# Minibinder design against a Bacteroidota Rieske protein

The target is a Rieske (2Fe-2S) protein from Bacteroidota.

Target sequence: MNRKKFIRSCGLACAGLIGTLPVMHSCTSSRLIPGTISGDELIIPLTAFETRNGNTVYQKKYIVVENERLKYPICIYRISEVEYSALWMRCTHQGTELQVFGERLQCPAHGSEFSRNGEVHEGPASEPLRTFQYRISGNNIHLSLKAI

Starting binder: DLEERREELRRRIKEEFRKINREFQRLFYEALKGKSPKERRRFRRAFSKFQEEFEELREFMLDNLDDDDDDFDEDLELVSYYMFKRFRRIFKQ

In silico complex, binder last:
């Protein structure tokens, strides 16, 4: 399917004109994941990064973890099979909740942007995001919620 | 040459999708004002799904630069038009 035909098909389905979406990426899943708090740790199964497309399992580049006890969500980027980056989704400018798009965390209030490691990419924010220490144990990531 | 043109198109796709997404983020941020915690969680879940779809559309365009690109600007306009229309359906009524 060429690009123009695919885009028109997606648009028609989104507008409700043809009633179905093209079956190109039927494995789309929400990146917003509920996490479990146990003691001072937030626990997330590694399978939260998995998405299925037919018989193939792909790895999500990031997830966003929420829990009722957390004021802000935590974004966890999967940098590699063995490296993750866990970031407090609170803008360091004025505390607005961040939003993720691709490899950037973006503040909708004043336009600050942060990289996958929490460093400032674009102001007015001038301080990096809070990060979380983590360990991999069995099939889970355990984030330490202790203040450092 | 052809590889330099493809790389320019990739950079342009990424930048245009970033700009469009910034507008979605702004509209979503405004839509959350005054909502209860339960309503905010419901809206956040819907917006996460919407952004996943938009990111997948971006990846599709990046993966298909080898096609005829004479109407590249028209493709971007169609993407913007349809995704804003979808946003309105999800978050307006």
């Amino acid at each position: 399917m060429n690009r123009k035909k695919f885009i028109r098909s997606c648009g028609l389905a989104c507008a409700g004109l043809i009633g179905t979406l093209p079956v190109m990426h039927s494995c789309t899943s929400s990146r917003l994941i509920p996490g479990t708090i146990s003691g001072d740790e937030l626990i997330i199964p590694l399978t939260a990064f998995e998405t299925r497309n037919g018989n193939t399992v792909y790895q999500k580049k990031y997830i966003v973890v929420e829990n009722e006890r957390l004021k802000y969500p935590i974004c966890i980027y999967r940098i590699s099979e063995v490296e993750y980056s866990a970031l407090w989704m609170r803008c360091t400018h004025q505390g607005t909740e961040l939003q993720v798009f691709g490899e950037r965390l973006q503040c909708p209030a004043h336009g600050s942007e942060f990289s996958r490691n929490g460093e400032v990419h674009e102001g007015p924010a001038s301080e990096p995001l809070r990060t979380f220490q983590y360990r991999i144990s069995g099939n889970n990531i355990h984030l330490s919620l202790k203040a450092i | 040459d052809l590889e330099e043109r493809r790389e320019e198109l990739r950079r342009r796709i990424k930048e245009e999708f970033r700009k469009i997404n910034r507008e979605f983020q702004r509209l979503f941020y405004e839509a959350l004002k005054g909502k209860s915690p339960k309503e905010r969680r419901r809206f956040r879940r819907a917006f996460s799904k919407f952004q996943e779809e938009f990111e997948e559309l971006r990846e599709f365009m990046l993966d298909n630069l080898d096609d005829d690109d004479d109407d590249f600007d028209e493709d971007l306009e169609l993407v913007s038009y349809y995704m804003f229309k979808r946003f309105r359906r999800i978050f307006k009524q």

All structures and binding outcomes here are computed predictions, not measurements.

## Design 1

As far as predicted binding goes, swapping tyrosine 82 to glutamate is neutral. Tyr82, on binder helix 3, rests against target Gly11, whereas glutamate finds no lasting partner, so that packing seems dispensable. The starting binder remains the running best.

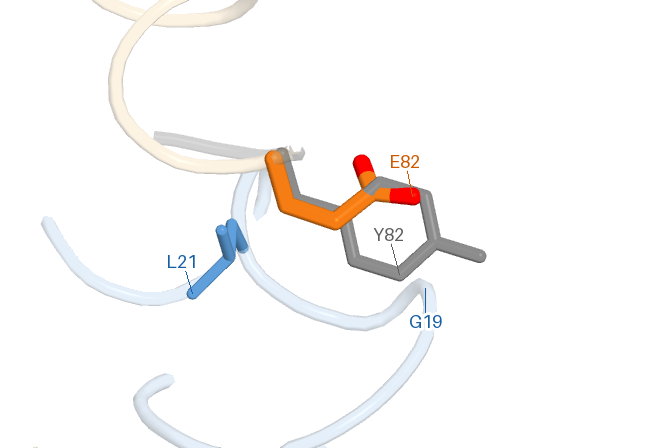
Tyrosine 82 (gray) to glutamate (orange), with target Gly19 and Leu21 (blue). Each close-up shows one of several predicted models, with close polar atoms joined by dashes; only those that persist from model to model count as bonds in the text.

## Design 2

Predicted binding after swapping arginine 44 to tyrosine, glutamine 51 to tryptophan, glutamate 52 to asparagine and arginine 89 to tryptophan is greatly reduced. No reliable complex emerges. Losing binder Arg44's salt bridges to target Glu66 and Glu97 may matter, as may added bulk beside target Val100. The swaps are dropped.

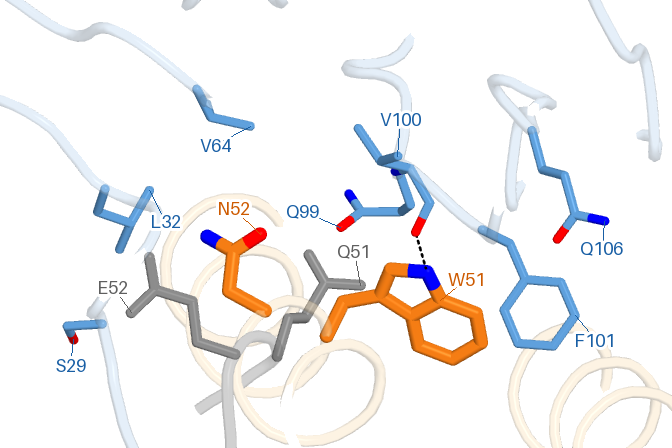
Glutamate 52 to asparagine and glutamine 51 to tryptophan, with target Ser29, Val100 and Phe101.

## Design 3

With asparagine 21 to alanine and glutamine 51 to methionine, the design is predicted to bind more tightly than the running best. Binder Ala21 still touches target Phe101, and Met51 joins it, giving up a hydrogen bond to target Val100's backbone. Nonpolar neighbours plausibly suit the aromatic ring better than amides. Both swaps carry forward.

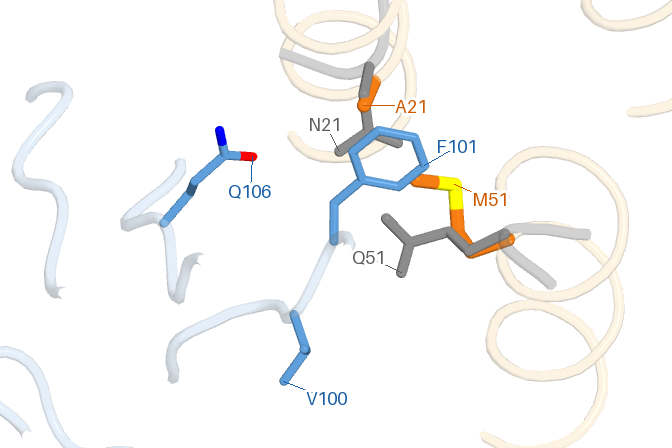
Asparagine 21 to alanine and glutamine 51 to methionine, with target Val100 and Phe101.

## Design 4

Swapping arginine 58 to lysine and aspartate 75 to asparagine gives a predicted affinity loss. Binder position 58 stays against target Phe101. Uncharged Asn75 trades a salt bridge with target Arg3 for a hydrogen bond to target Met1's backbone, and the binder shifts. Either swap could be responsible; neither stays.

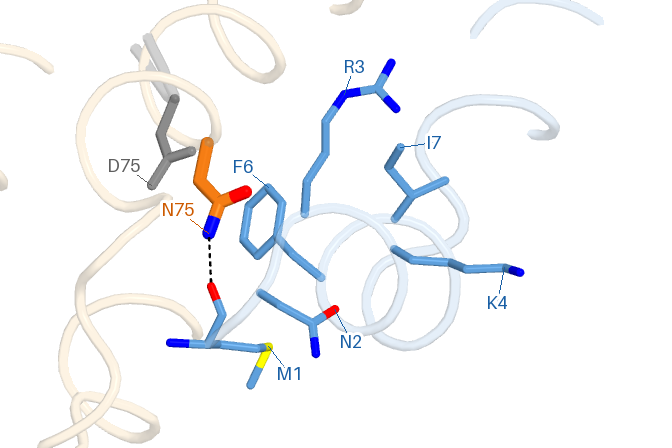
Aspartate 75 to asparagine, with target Met1, Arg3 and Phe6.

## Design 5

For predicted binding, swapping glutamine 25 to tryptophan, serine 48 to glycine, glutamate 56 to alanine and phenylalanine 60 to isoleucine is detrimental. Binder position 25 loses its hydrogen bond to target Gln106, position 60 leaves target Phe6, and the binder moves. Tryptophan may be too bulky, and glycine may loosen helix 2. All are dropped.

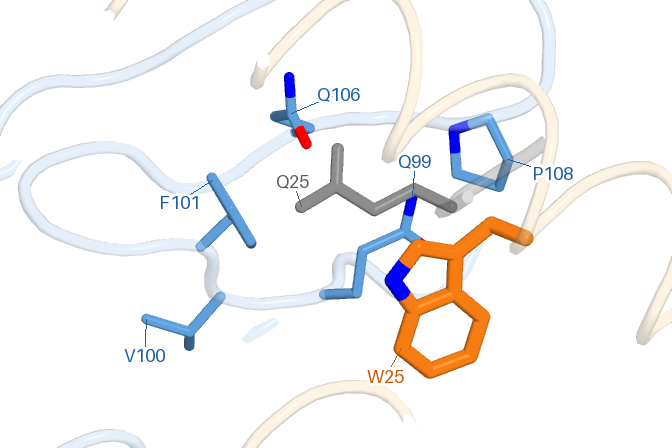
Glutamine 25 to tryptophan, with target Gln99 and Gln106.

## Design 6

Modelled binding after swapping aspartate 68 to asparagine and arginine 86 to isoleucine appears unchanged. Binder loop position 68 has no steady partner either way. Ile86 gains packing against target Gly11 and Cys14 without evident benefit, and the running best stands.

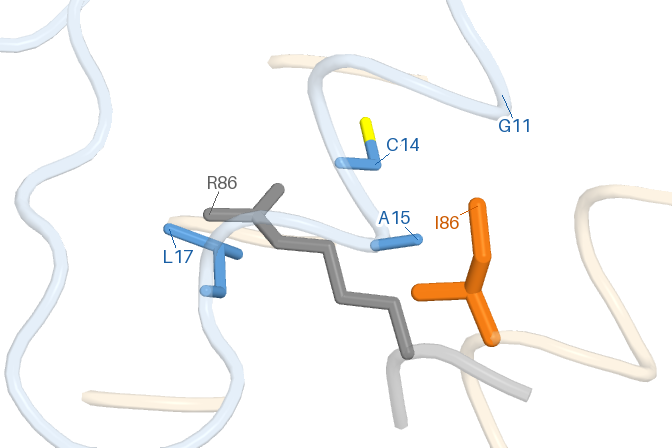
Arginine 86 to isoleucine, with target Gly11 and Cys14.

## Design 7

With leucine 78 to phenylalanine and tyrosine 82 to phenylalanine, the design is predicted to bind about as tightly as the running best. These helix 3 positions exchange target Ile7, Arg8, Gly11 and Leu12 for Cys14 and a glancing touch on Cys10, suggesting an undemanding surface. Neither swap is kept.

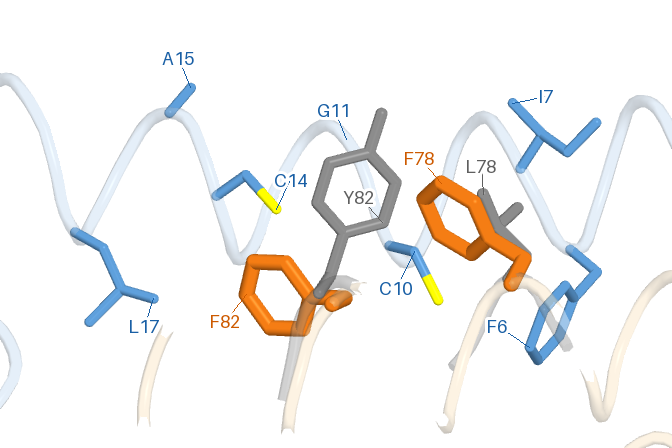
Leucine 78 and tyrosine 82 to phenylalanine, with target Ile7, Cys10 and Cys14.

## Design 8

Swapping phenylalanine 28 to leucine, tyrosine 29 to asparagine, glutamate 55 to alanine and arginine 58 to tyrosine gives a large predicted affinity loss. The binder cannot be placed confidently. One suspect is the removal of its Glu55, which pairs with target Arg31 and hydrogen-bonds to target Tyr62 and the Gly102 backbone. The set is dropped.

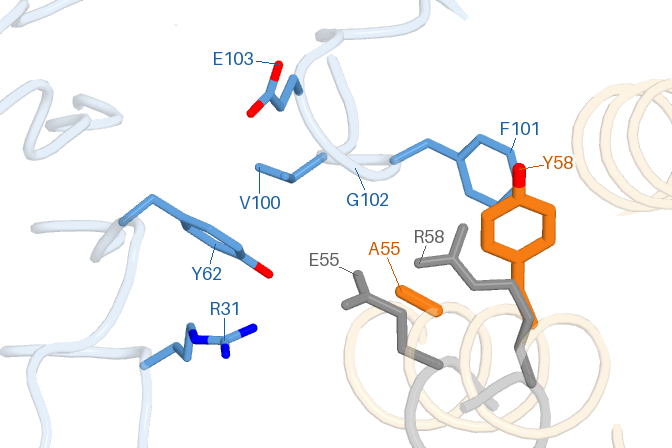
Glutamate 55 to alanine and arginine 58 to tyrosine, with target Arg31, Tyr62 and Phe101.

## Design 9

As far as predicted binding goes, swapping phenylalanine 28 to glutamine, glutamate 52 to leucine, arginine 58 to alanine and glutamate 59 to leucine is strongly detrimental. Binder position 52 leaves target Arg31, and position 58 leaves target Phe101. Binder Arg18 also loses its salt bridges to target Glu113 and Glu122, so the damage may be partly indirect. Nothing carries forward.

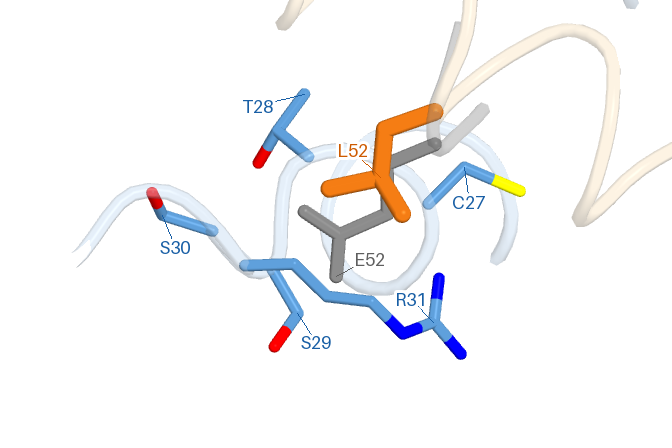
Glutamate 52 to leucine, with target Ser29 and Arg31.

## Design 10

Modelled binding after swapping phenylalanine 28 to leucine, arginine 58 to valine, aspartate 69 to glutamate and methionine 83 to isoleucine is reduced. Binder Val58 seems too short to reach target Phe101, and Glu69 only grazes target Arg3, where aspartate forms a salt bridge. The binder shifts, again losing its Arg18 salt bridges. The running best stands.

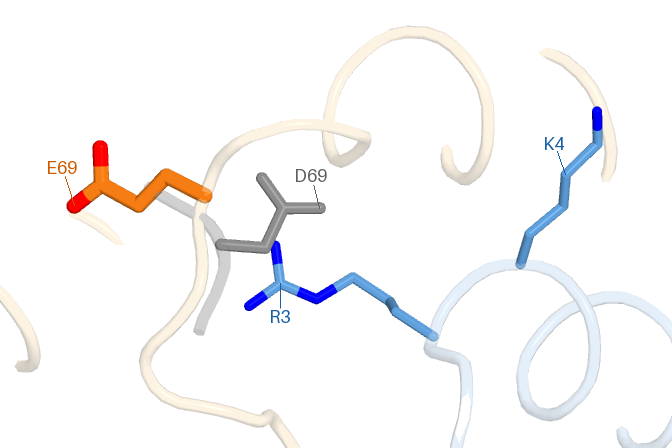
Aspartate 69 to glutamate, with target Arg3 and Lys4.

## Design 11

With glutamine 25 to threonine, the design is predicted to bind more tightly than the running best. Binder Thr25 keeps target Gln99 and trades Gln106 for Pro108, while binder Arg18 and Arg22 gain backbone hydrogen bonds to target Gln106. The shorter side chain may let helix 1 settle closer. The swap carries forward.

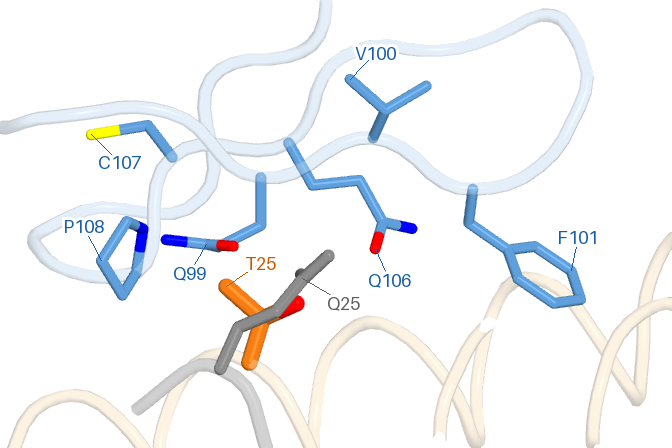
Glutamine 25 to threonine, with target Gln99, Gln106 and Pro108.

## Design 12

Swapping aspartate 71 to glutamate and methionine 83 to phenylalanine leaves predicted affinity about level. Binder position 71 still pairs with target Lys4, and position 83 still lies against target Cys10. Preserved charge and hydrophobicity probably explain the tie. Neither swap stays.

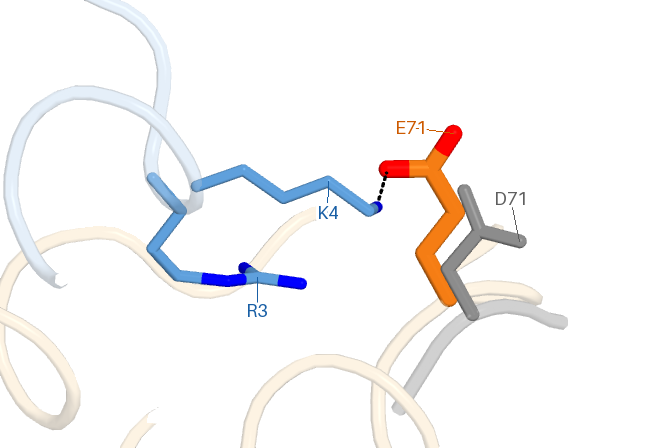
Aspartate 71 to glutamate, with target Arg3 and Lys4.

## Design 13

For predicted binding, swapping tyrosine 29 to glutamine is detrimental. On binder helix 1, tyrosine covers target loop residues Thr96 and Pro108, while glutamine reaches only Pro108. A flat ring probably fits against proline better than a flexible amide does. The swap is dropped.

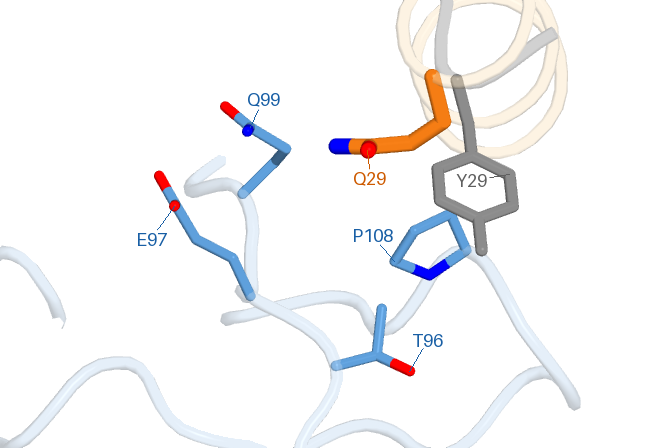
Tyrosine 29 to glutamine, with target Thr96 and Pro108.

## Design 14

Predicted binding after swapping phenylalanine 17 to methionine and alanine 21 to arginine is sharply reduced. Both original binder residues touch target Phe101, and the variant has no dependable placement. A long, charged arginine may crowd this nonpolar site, though losing the binder's ring could also matter. Both swaps are dropped.

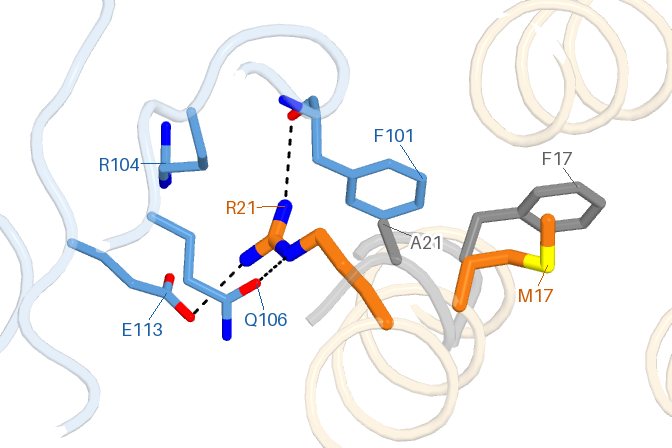
Alanine 21 to arginine and phenylalanine 17 to methionine, with target Phe101 and Arg104.

## Design 15

With tyrosine 29 to histidine, serine 48 to valine, phenylalanine 54 to leucine and glutamate 56 to leucine, the design is predicted to bind more tightly than the running best. Binder His29 loses target Thr96 but keeps a ring against Pro108. Val48 trades a hydrogen bond to target Ser29 for packing against Arg31, retaining Leu32. Binder Leu54 stays on target Phe101, and Leu56 only brushes target Leu21 and Met24.

The binder shifts, and its Arg44 gains a salt bridge to target Glu66. Better packing along helix 2 may help, but no swap can be credited alone. All carry forward.

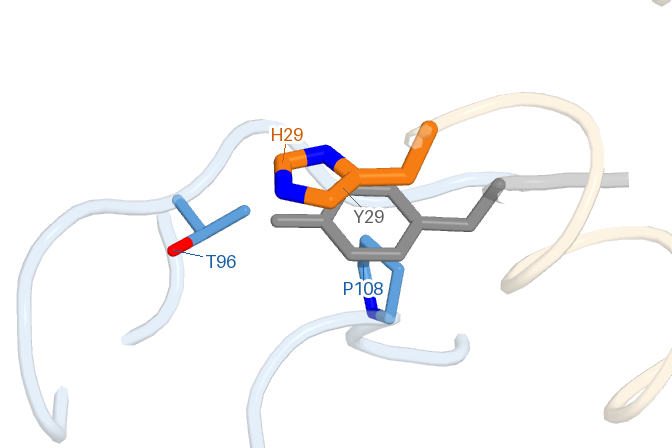
Tyrosine 29 to histidine, with target Thr96 and Pro108.

## Design 16

Modelled binding after swapping aspartate 75 to isoleucine and arginine 86 to lysine appears unchanged. Binder position 75 exchanges a salt bridge with target Arg8 for packing against Met1 and Phe6, while position 86 loses target Gly19. The complex rearranges, suggesting that the target's N-terminal region accepts several placements. Neither swap stays.

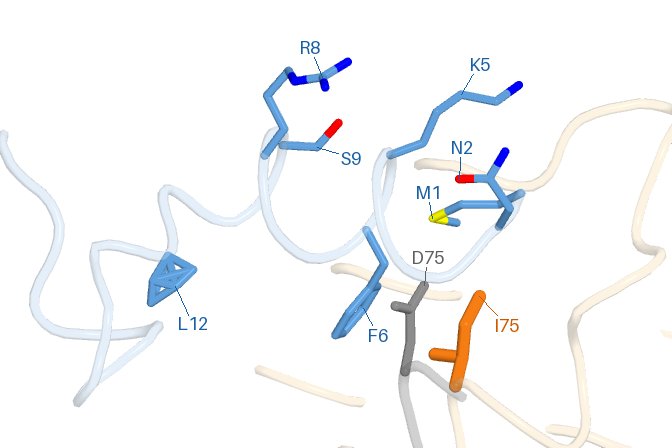
Aspartate 75 to isoleucine, with target Met1, Phe6 and Arg8.

## Design 17

Swapping arginine 22 to methionine and lysine 49 to glutamate is neutral for predicted binding. Binder Met22 loses the salt bridges to target Glu113 and Glu122 but keeps its backbone hydrogen bond to Gln106. New packing against target Gln106, Gly111 and Glu113 may compensate. Binder Glu49 merely skims target Ser30. The running best stands.

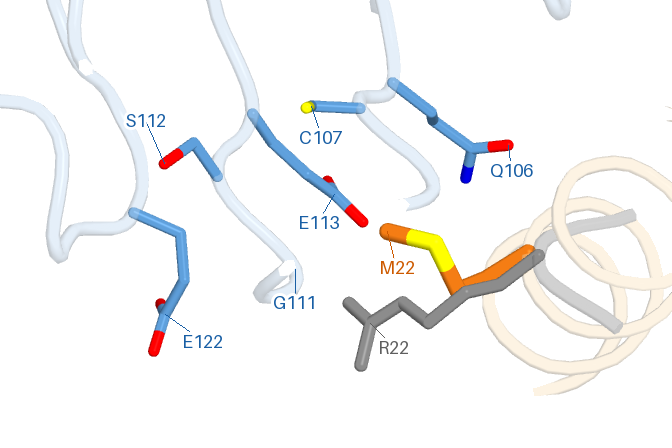
Arginine 22 to methionine, with target Gln106, Glu113 and Glu122.

## What the predictions favor

Design 15, which includes the swaps from designs 3 and 11, is the overall best. It is predicted to bind far better than the start, with a confidently modelled interface.

Final binder: DLEERREELRRRIKEEFRKIAREFTRLFHEALKGKSPKERRRFRRAFVKFMEELELLREFMLDNLDDDDDDFDEDLELVSYYMFKRFRRIFKQ

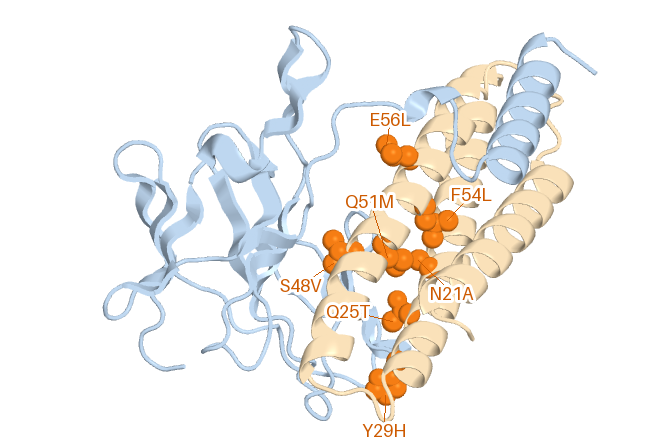
The final complex, with the target pale blue, the binder pale orange and side chains changed from the start as orange spheres.

The predictions favor a nonpolar cradle around target Phe101, made of binder Phe17, a small Ala21, Met51 and Leu54. Beside target Pro108, they favor compact threonine at binder position 25 and a ring at 29, both supported by single swaps.

Charged partners surround this core: binder Glu55 meets target Arg31, Arg44 meets target Glu66 and Glu97, and Arg18 meets target Glu113. Binder Arg58, finally paired with target Glu103, also looks worth keeping: every design replacing it fares worse, though none changes it alone. Binder position 22 tolerates methionine, and swaps on helix 3, facing the target's N-terminal region, yield no predicted gain.

Avoid glutamine at binder position 29. With less certainty, because the evidence comes from combined swaps, avoid arginine at 21, tryptophan at 25 or 51, and removing Glu55's carboxylate.